A leucine on a helix, next to an open strand edge and ringed by acidic side chains, marked this site on a HicB family antitoxin from a type II toxin-antitoxin system of Enterobacteriaceae.

Target sequence: MKHLKYKGYLGTVEPDFENNILHGNLAFIRDLVTFEAETLADLEREFKTSVDLYLQSCVEDGKEPDAPFKGVFNVRLDPELGTGKRSH

Starting minibinder, 94 residues: GSELILRLMELEGKYYLVFIIKVERKDGTVVTGYTHVRLDAYGVPVKIIESAKKVVKIYEEFRKRLERAAKYYERHGYKELAEALREFLKELEQ

Folding the sequences together gives this model.
């Protein structure tokens, strides 16, 4: 399976050999939603949890959640993400 | 500018500390990163139920996960999100 799937979102799977853990993110959306776990079974659970927490956070913020189906052919992300600064 | 928001959330009787990192670009758009830590089966994660050891353990896991998230952001080209997390972690050490 190339991607985890839940509620219309796709999740990636990437090993982190340095920390002996698995990482993932929600693919093909602008927001960067990440999750991690020690096993594949737990990673799938954390992926579903991340989707639910993301959607709930968007509701709380009055924000329209990103929809991955429009981005299946990928919106290319700028590696620098711009240069905005916080003055705190 | 940048902002880190900590949100306590519940799903199906389990509690999560959700980290939301927002960076505003010059054109007014906001890039947002989300990650979370599961606070096991304690029920009320901000509540100290039994001992300071539980609070210290939660803090250590929080710090480790943010360090991993910063490396992940950097590897994937999100340098500003990684920098924001690392600055926050520095403030915690003081």
């Amino acid at each position: 399976m190339k991607h985890l799937k839940y509620k219309g979102y796709l999740g990636t799977v990437e090993p982190d050999f340095e920390n002996n853990i698995l990482h993932g993110n929600l693919a093909f959306i602008r927001d960067l939603v990440t999750f991690e776990a020690e096993t594949l079974a737990d990673l799938e659970r954390e992926f579903k949890t991340s989707v639910d927490l993301y959607l709930q956070s968007c509701v709380e913020d009055g924000k329209e959640p990103d929809a991955p189906f429009k981005g299946v052919f990928n919106v290319r992300l700028d590696p620098e993400l711009g240069t905005g600064k916080r003055s705190h | 500018g940048s902002e880190l928001i900590l949100r306590l959330m519940e799903l199906e009787g389990k509690y999560y500390l959700v980290f939301i990192i927002k960076v505003e670009r010059k054109d007014g758009t906001v890039v947002t990163g989300y990650t979370h830590v599961r606070l096991d089966a304690y029920g009320v994660p901000v509540k100290i139920i039994e001992s300071a050891k539980k609070v210290v353990k939660i803090y250590e896991e929080f710090r480790k996960r943010l360090e991993r998230a910063a490396k992940y952001y950097e590897r994937h080209g999100y340098k500003e999100l990684a920098e924001a997390l690392r600055e926050f972690l520095k403030e915690l050490e003081q």

All structures and binding outcomes here were computed, and none was measured.

That leucine, target L53, lay against binder M9, L11, Y16, V18 and H36. The binder's third strand paired with the target's strand edge at L32 and T34, and its second helix reached across the target's sheet. At the rim, binder R7 formed salt bridges with target E60 and D61, as binder R65 and R68 did with target E36. Each step made replacements in the running best binder.

With R25F+Y73Q+R75H, predicted engagement with the target remained about steady. On the second helix, binder position 73 lost its contact with target L32, and position 75 its salt bridge to target E14, while position 25 had no lasting contact either way. The pose shifted, so other contacts may have compensated. The starting design was kept.

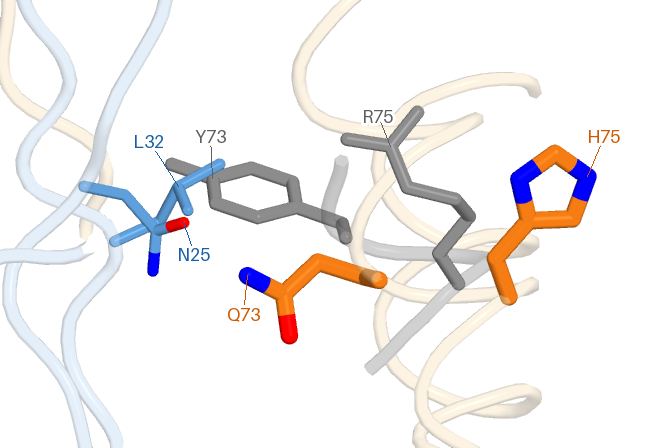
Y73Q and R75H near target N25 and L32, with the old binder laid onto the new pose, old side chains gray, new ones orange and target residues blue. Each close-up shows one of several predicted models, with close polar atoms joined by dashes; only those that persist from model to model count as bonds in the text.

R68K+E80F was modelled as roughly affinity-neutral and was not kept. Lysine gave up the arginine's salt bridge to target E36 and its packing against target N19 and I21, and binder position 80 stayed off the interface. Binder R65 still paired with target E36, which may have cushioned the loss.

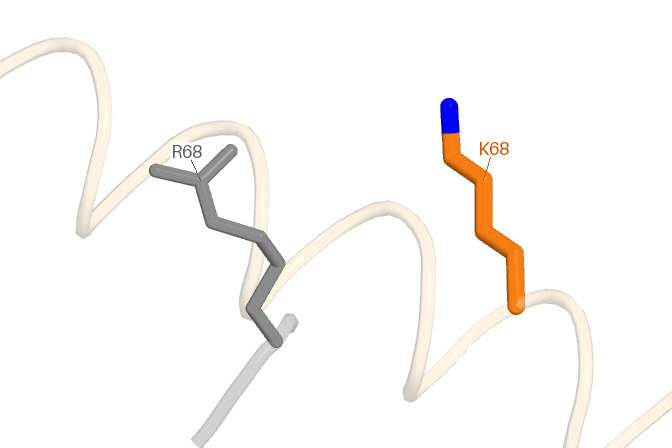
R68K, with the old binder laid onto the new pose and no target residue close enough to draw.

Under M9I+G33P+R68K, the predicted interface became far weaker, and the binder could not be placed reliably. Proline lacks a backbone NH and could have distorted the pairing strand, although removing binder M9 from target L53 and Q56 may also have mattered.

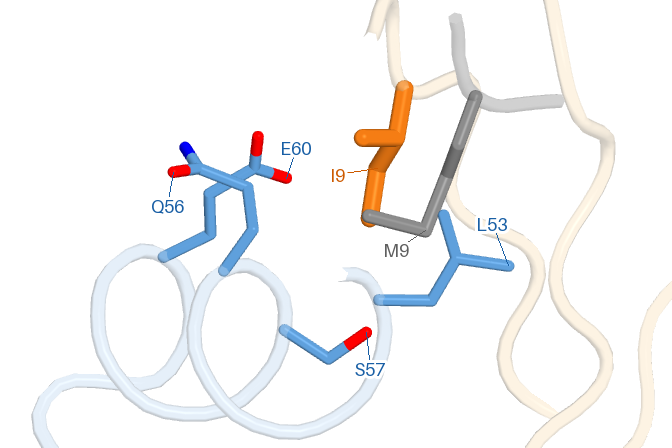
M9I with target L53, Q56, S57 and E60.

Computed engagement changed little with E3F+H36Y+Y73I, so the starting design stayed. Like the histidine, binder Y36 hydrogen-bonded to target E46 and rested on target T49, S50 and L53, though the bond to S50 was gone. Binder I73 still covered target L32, and position 3 had no stable partner. Both new interface residues apparently did much the same job as the old.

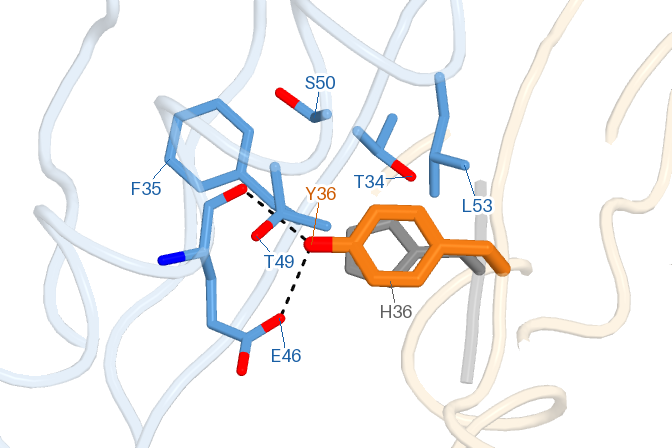
H36Y with target E46, T49, S50 and L53.

G33A+T35I was predicted to be strongly affinity-enhancing and became the running best. Binder A33 only grazed target L32, as glycine had, and binder I35 gave up threonine's hydrogen bonds to target T34. Between them, binder Y34 gained contact with target S57. These contacts hardly explained so large a gain; replacing a flexible glycine and adding a hydrophobic, strand-favoring residue may together have steadied the strand.

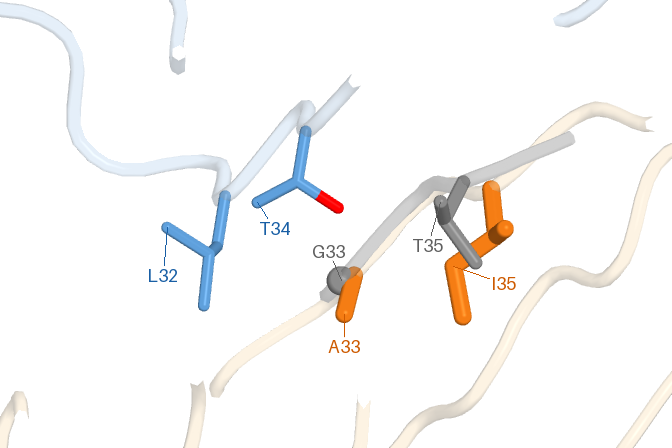
G33A and T35I with target L32 and T34.

Under E24R+T32I, the modelled interface became weaker. Binder I32 kept the backbone bond to target L32 and added packing against target K63, while position 24 stayed out of contact. Nothing in these contacts accounted for the decline.

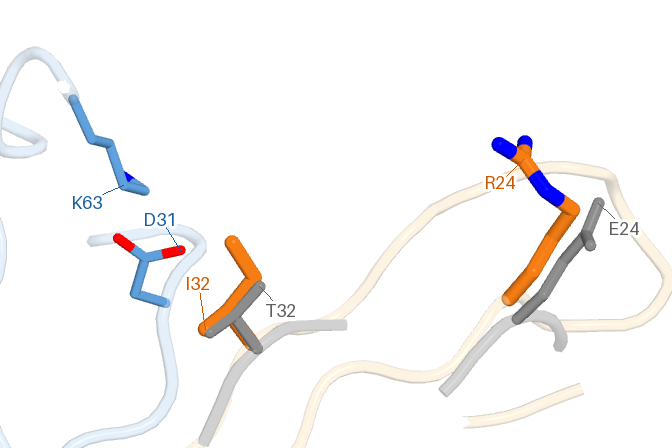
T32I and E24R with target D31 and K63.

Predicted engagement faded sharply with H36N+R68L. The smaller binder N36 still reached target S50 and L53 but lost target E46 and T49. Binder L68 touched target N19 and could not replace the salt bridge to target E36. Since losing that bridge had been tolerated earlier, the missing ring at position 36 was the likelier cause, though it was not isolated.

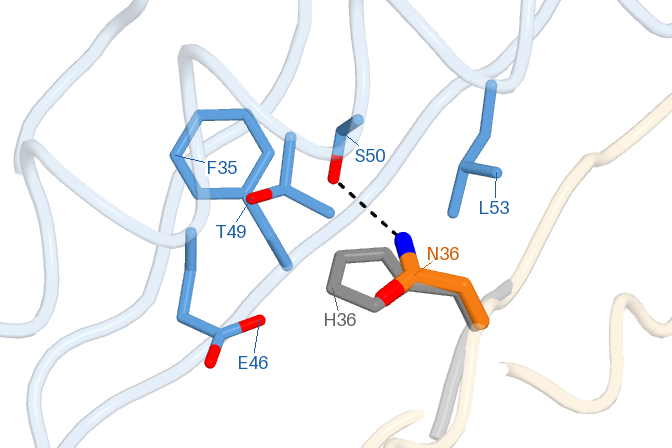
H36N with target E46, T49, S50 and L53.

A41K+K47S+K53F was computed to be strongly affinity-reducing. None of these binder positions, two in loops and one in the first helix, held a contact with the target before or after. The contacts left the result unexplained, and an effect on the binder's own fold was one possibility.

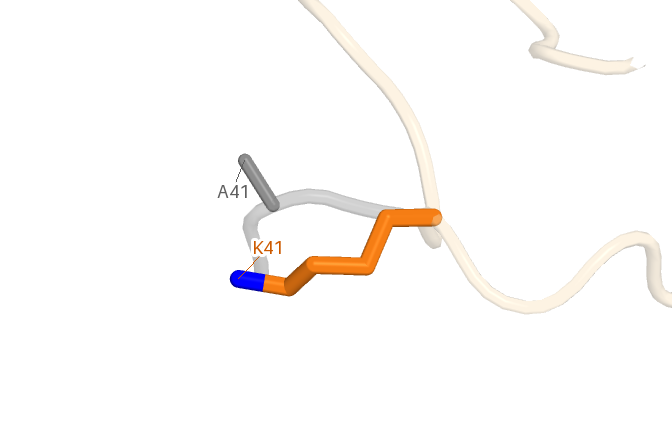
A41K, with the old binder laid onto the new pose and no target residue within drawing range.

Under I21V+T32A+Y72F, the predicted interface became much weaker. Binder F72 still lay on target H23 and T34 but, lacking the hydroxyl, lost the hydrogen bond to target N25. Binder A32 kept its backbone pairing, and position 21 remained off the interface. The lost bond, alanine's lower strand preference or altered internal packing could each have contributed.

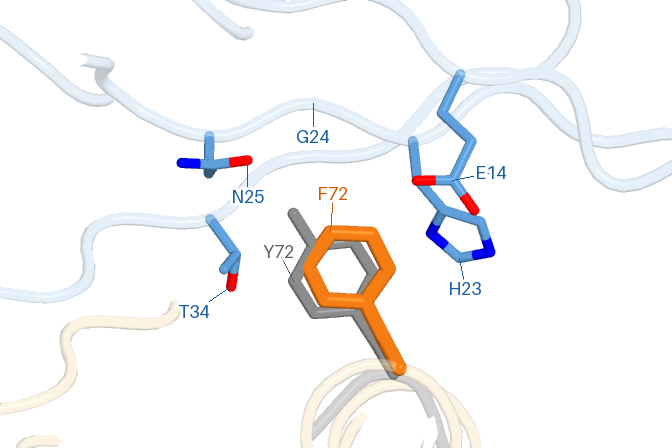
Y72F with target E14, H23, N25 and T34.

Modelled engagement intensified with T32I+I48S+S51E, which became the running best. Binder I32 made the same backbone bond to target L32 as threonine, and positions 48 and 51 had no lasting contacts. Elsewhere, binder R7 gained packing against target E60, and binder R68 against target N19. T32I had also appeared in a losing step, so it could not take the credit alone.

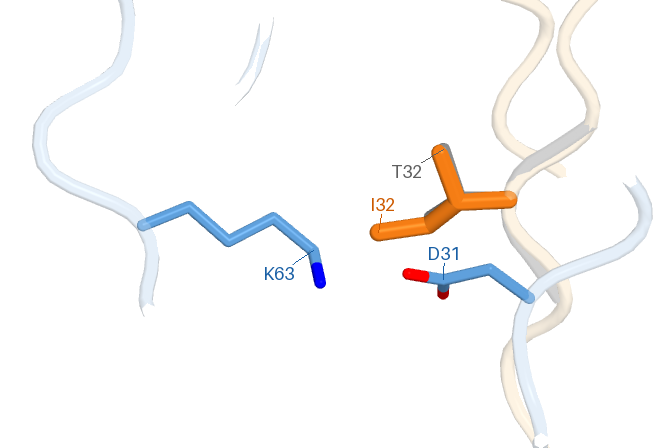
T32I with target D31 and K63.

R7D+A33V+H76G was a strongly affinity-reducing change in the prediction. Binder D7 traded salt bridges with target E60 and D61 for a like charge beside E60, and binder G76 lost the hydrogen bond to target E14. Binder V33 packed more closely against target L32, but repulsion and the lost polar contacts plausibly outweighed that.

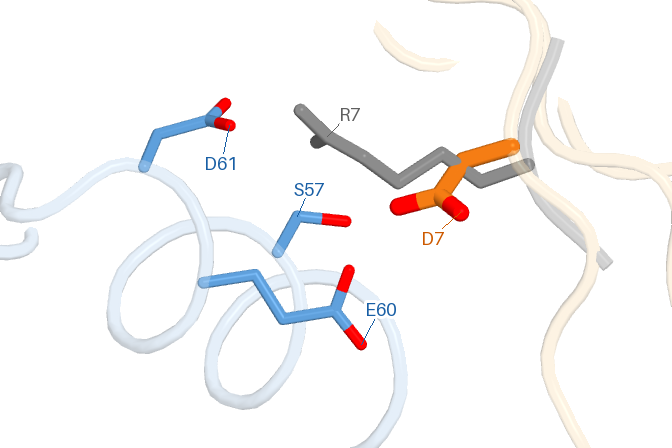
R7D with target S57, E60 and D61.

Under I32N+V37F+R65K, the computed interface became far weaker. Binder N32 kept its backbone pairing and added a hydrogen bond to target D31, while binder K65 still touched target E36 but lost the salt bridge. Position 37 made no stable target contact, though phenylalanine may have crowded the binder itself. The step did not separate these effects.

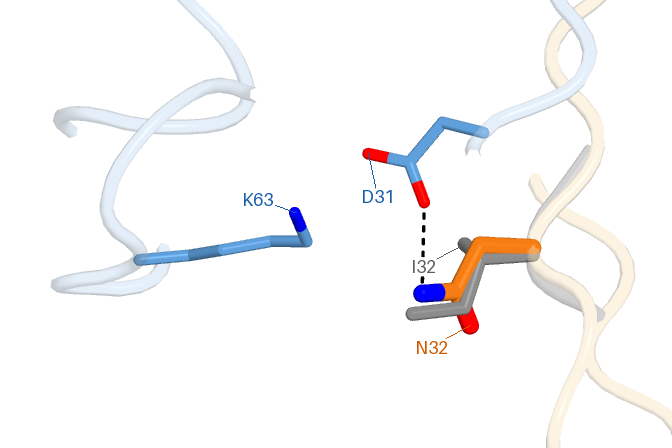
I32N with target D31 and K63.

Expected engagement faded with E10D+R65K+R68K. Binder position 10 only brushed target Q56 in either form. Neither lysine kept its salt bridge to target E36, and binder K68 retained only target I21. Charge alone seemed insufficient, perhaps because arginine reaches farther and offers more hydrogen bond donors.

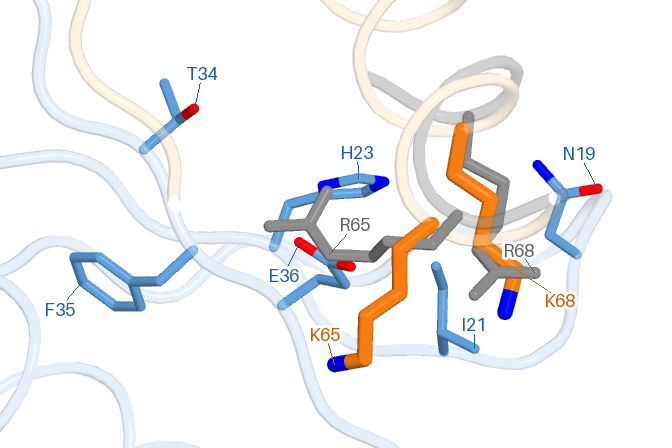
R65K and R68K with target N19, I21 and E36.

Y34T+I35L was predicted to reduce affinity. Threonine at binder position 34 preserved the backbone pairing but lost the ring's packing against target D31, V33, Y54 and S57. Binder L35, like isoleucine, scarcely met target T34, so the missing ring was the more evident explanation.

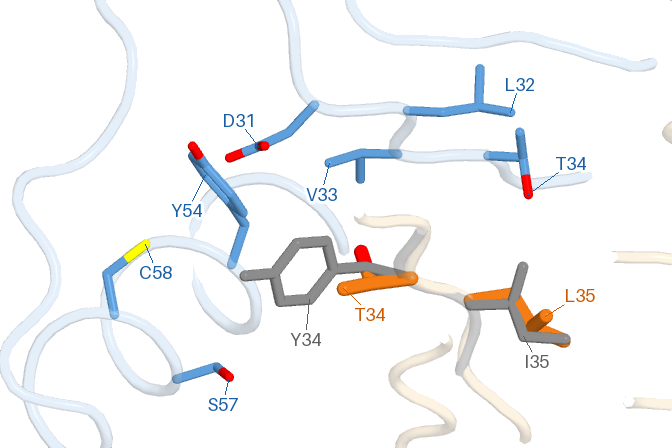
Y34T and I35L with target D31, V33, T34, Y54 and S57.

Under V18W+R65K, the modelled interface became weaker. Binder W18 extended beyond target L53 to Y54 and S57, hydrogen-bonding to the serine, while binder Y34 lost its own contact there. Binder K65 formed its salt bridge with target E46 instead of E36. Crowding by tryptophan or the redirected bridge may have offset the new contacts.

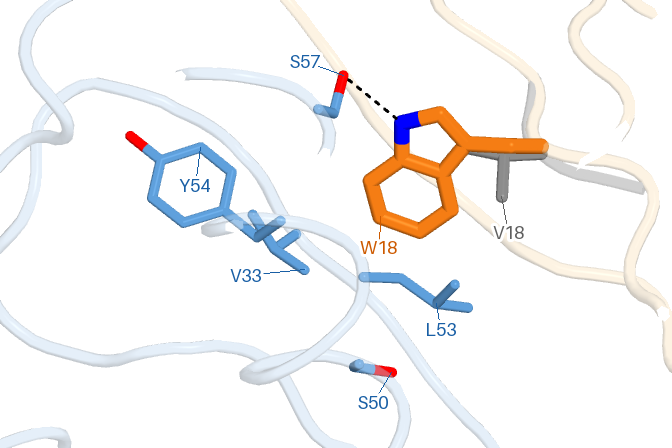
V18W with target L53, Y54 and S57.

Predicted engagement held about steady with L11M+I35V+K71I, which was not carried forward. Binder M11 covered target D52 and L53 as leucine had, and binder V35 stayed at the fringe of target T34. Binder I71 gave up only a marginal contact with target E18, consistent with the small effect.

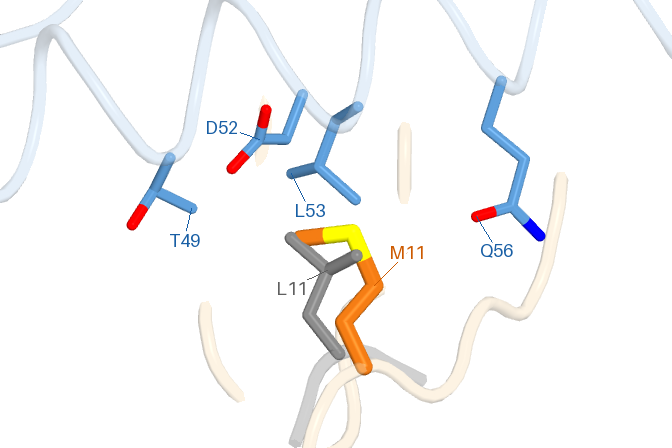
L11M with target T49, D52, L53 and Q56.

The best design overall carried T32I+G33A+T35I+I48S+S51E. It was predicted to bind far better than the start, with a confidently modelled interface.

Final sequence: GSELILRLMELEGKYYLVFIIKVERKDGTVVIAYIHVRLDAYGVPVKSIEEAKKVVKIYEEFRKRLERAAKYYERHGYKELAEALREFLKELEQ

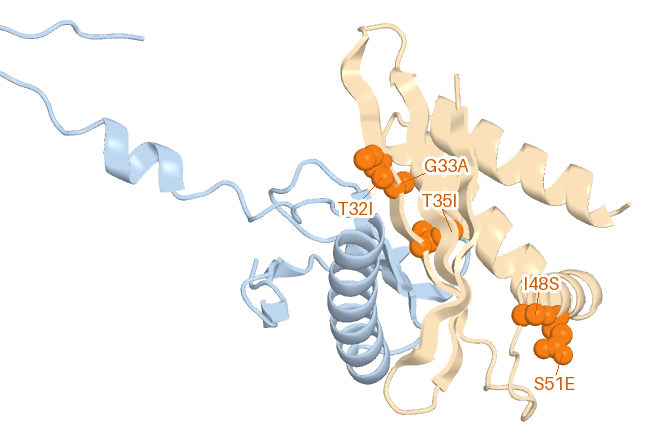
The whole final complex, with the target pale blue, the binder pale orange and side chains that differ from the start as orange spheres.

The predictions favored a binder strand paired through positions 32 and 34 with target L32 and T34, best with I32, A33, Y34 and I35. They favored a hydrogen-bonding ring, histidine or tyrosine, at binder position 36, and hydrophobic cover for target L53 from binder M9, Y16, V18 and leucine or methionine at 11. At the rim, they favored binder R7 facing target E60 and D61, arginine rather than lysine facing target E36, especially at binder position 65, and binder Y72 bonded to target N25.

Designs fared worse in the predictions when they carried proline in the pairing strand, an acid at binder position 7, small side chains at 34 or 36, or added bulk at 18 or 37. Each of these came with other replacements, so the individual preferences remained inferences, and even positions away from the target could not be assumed safe to change.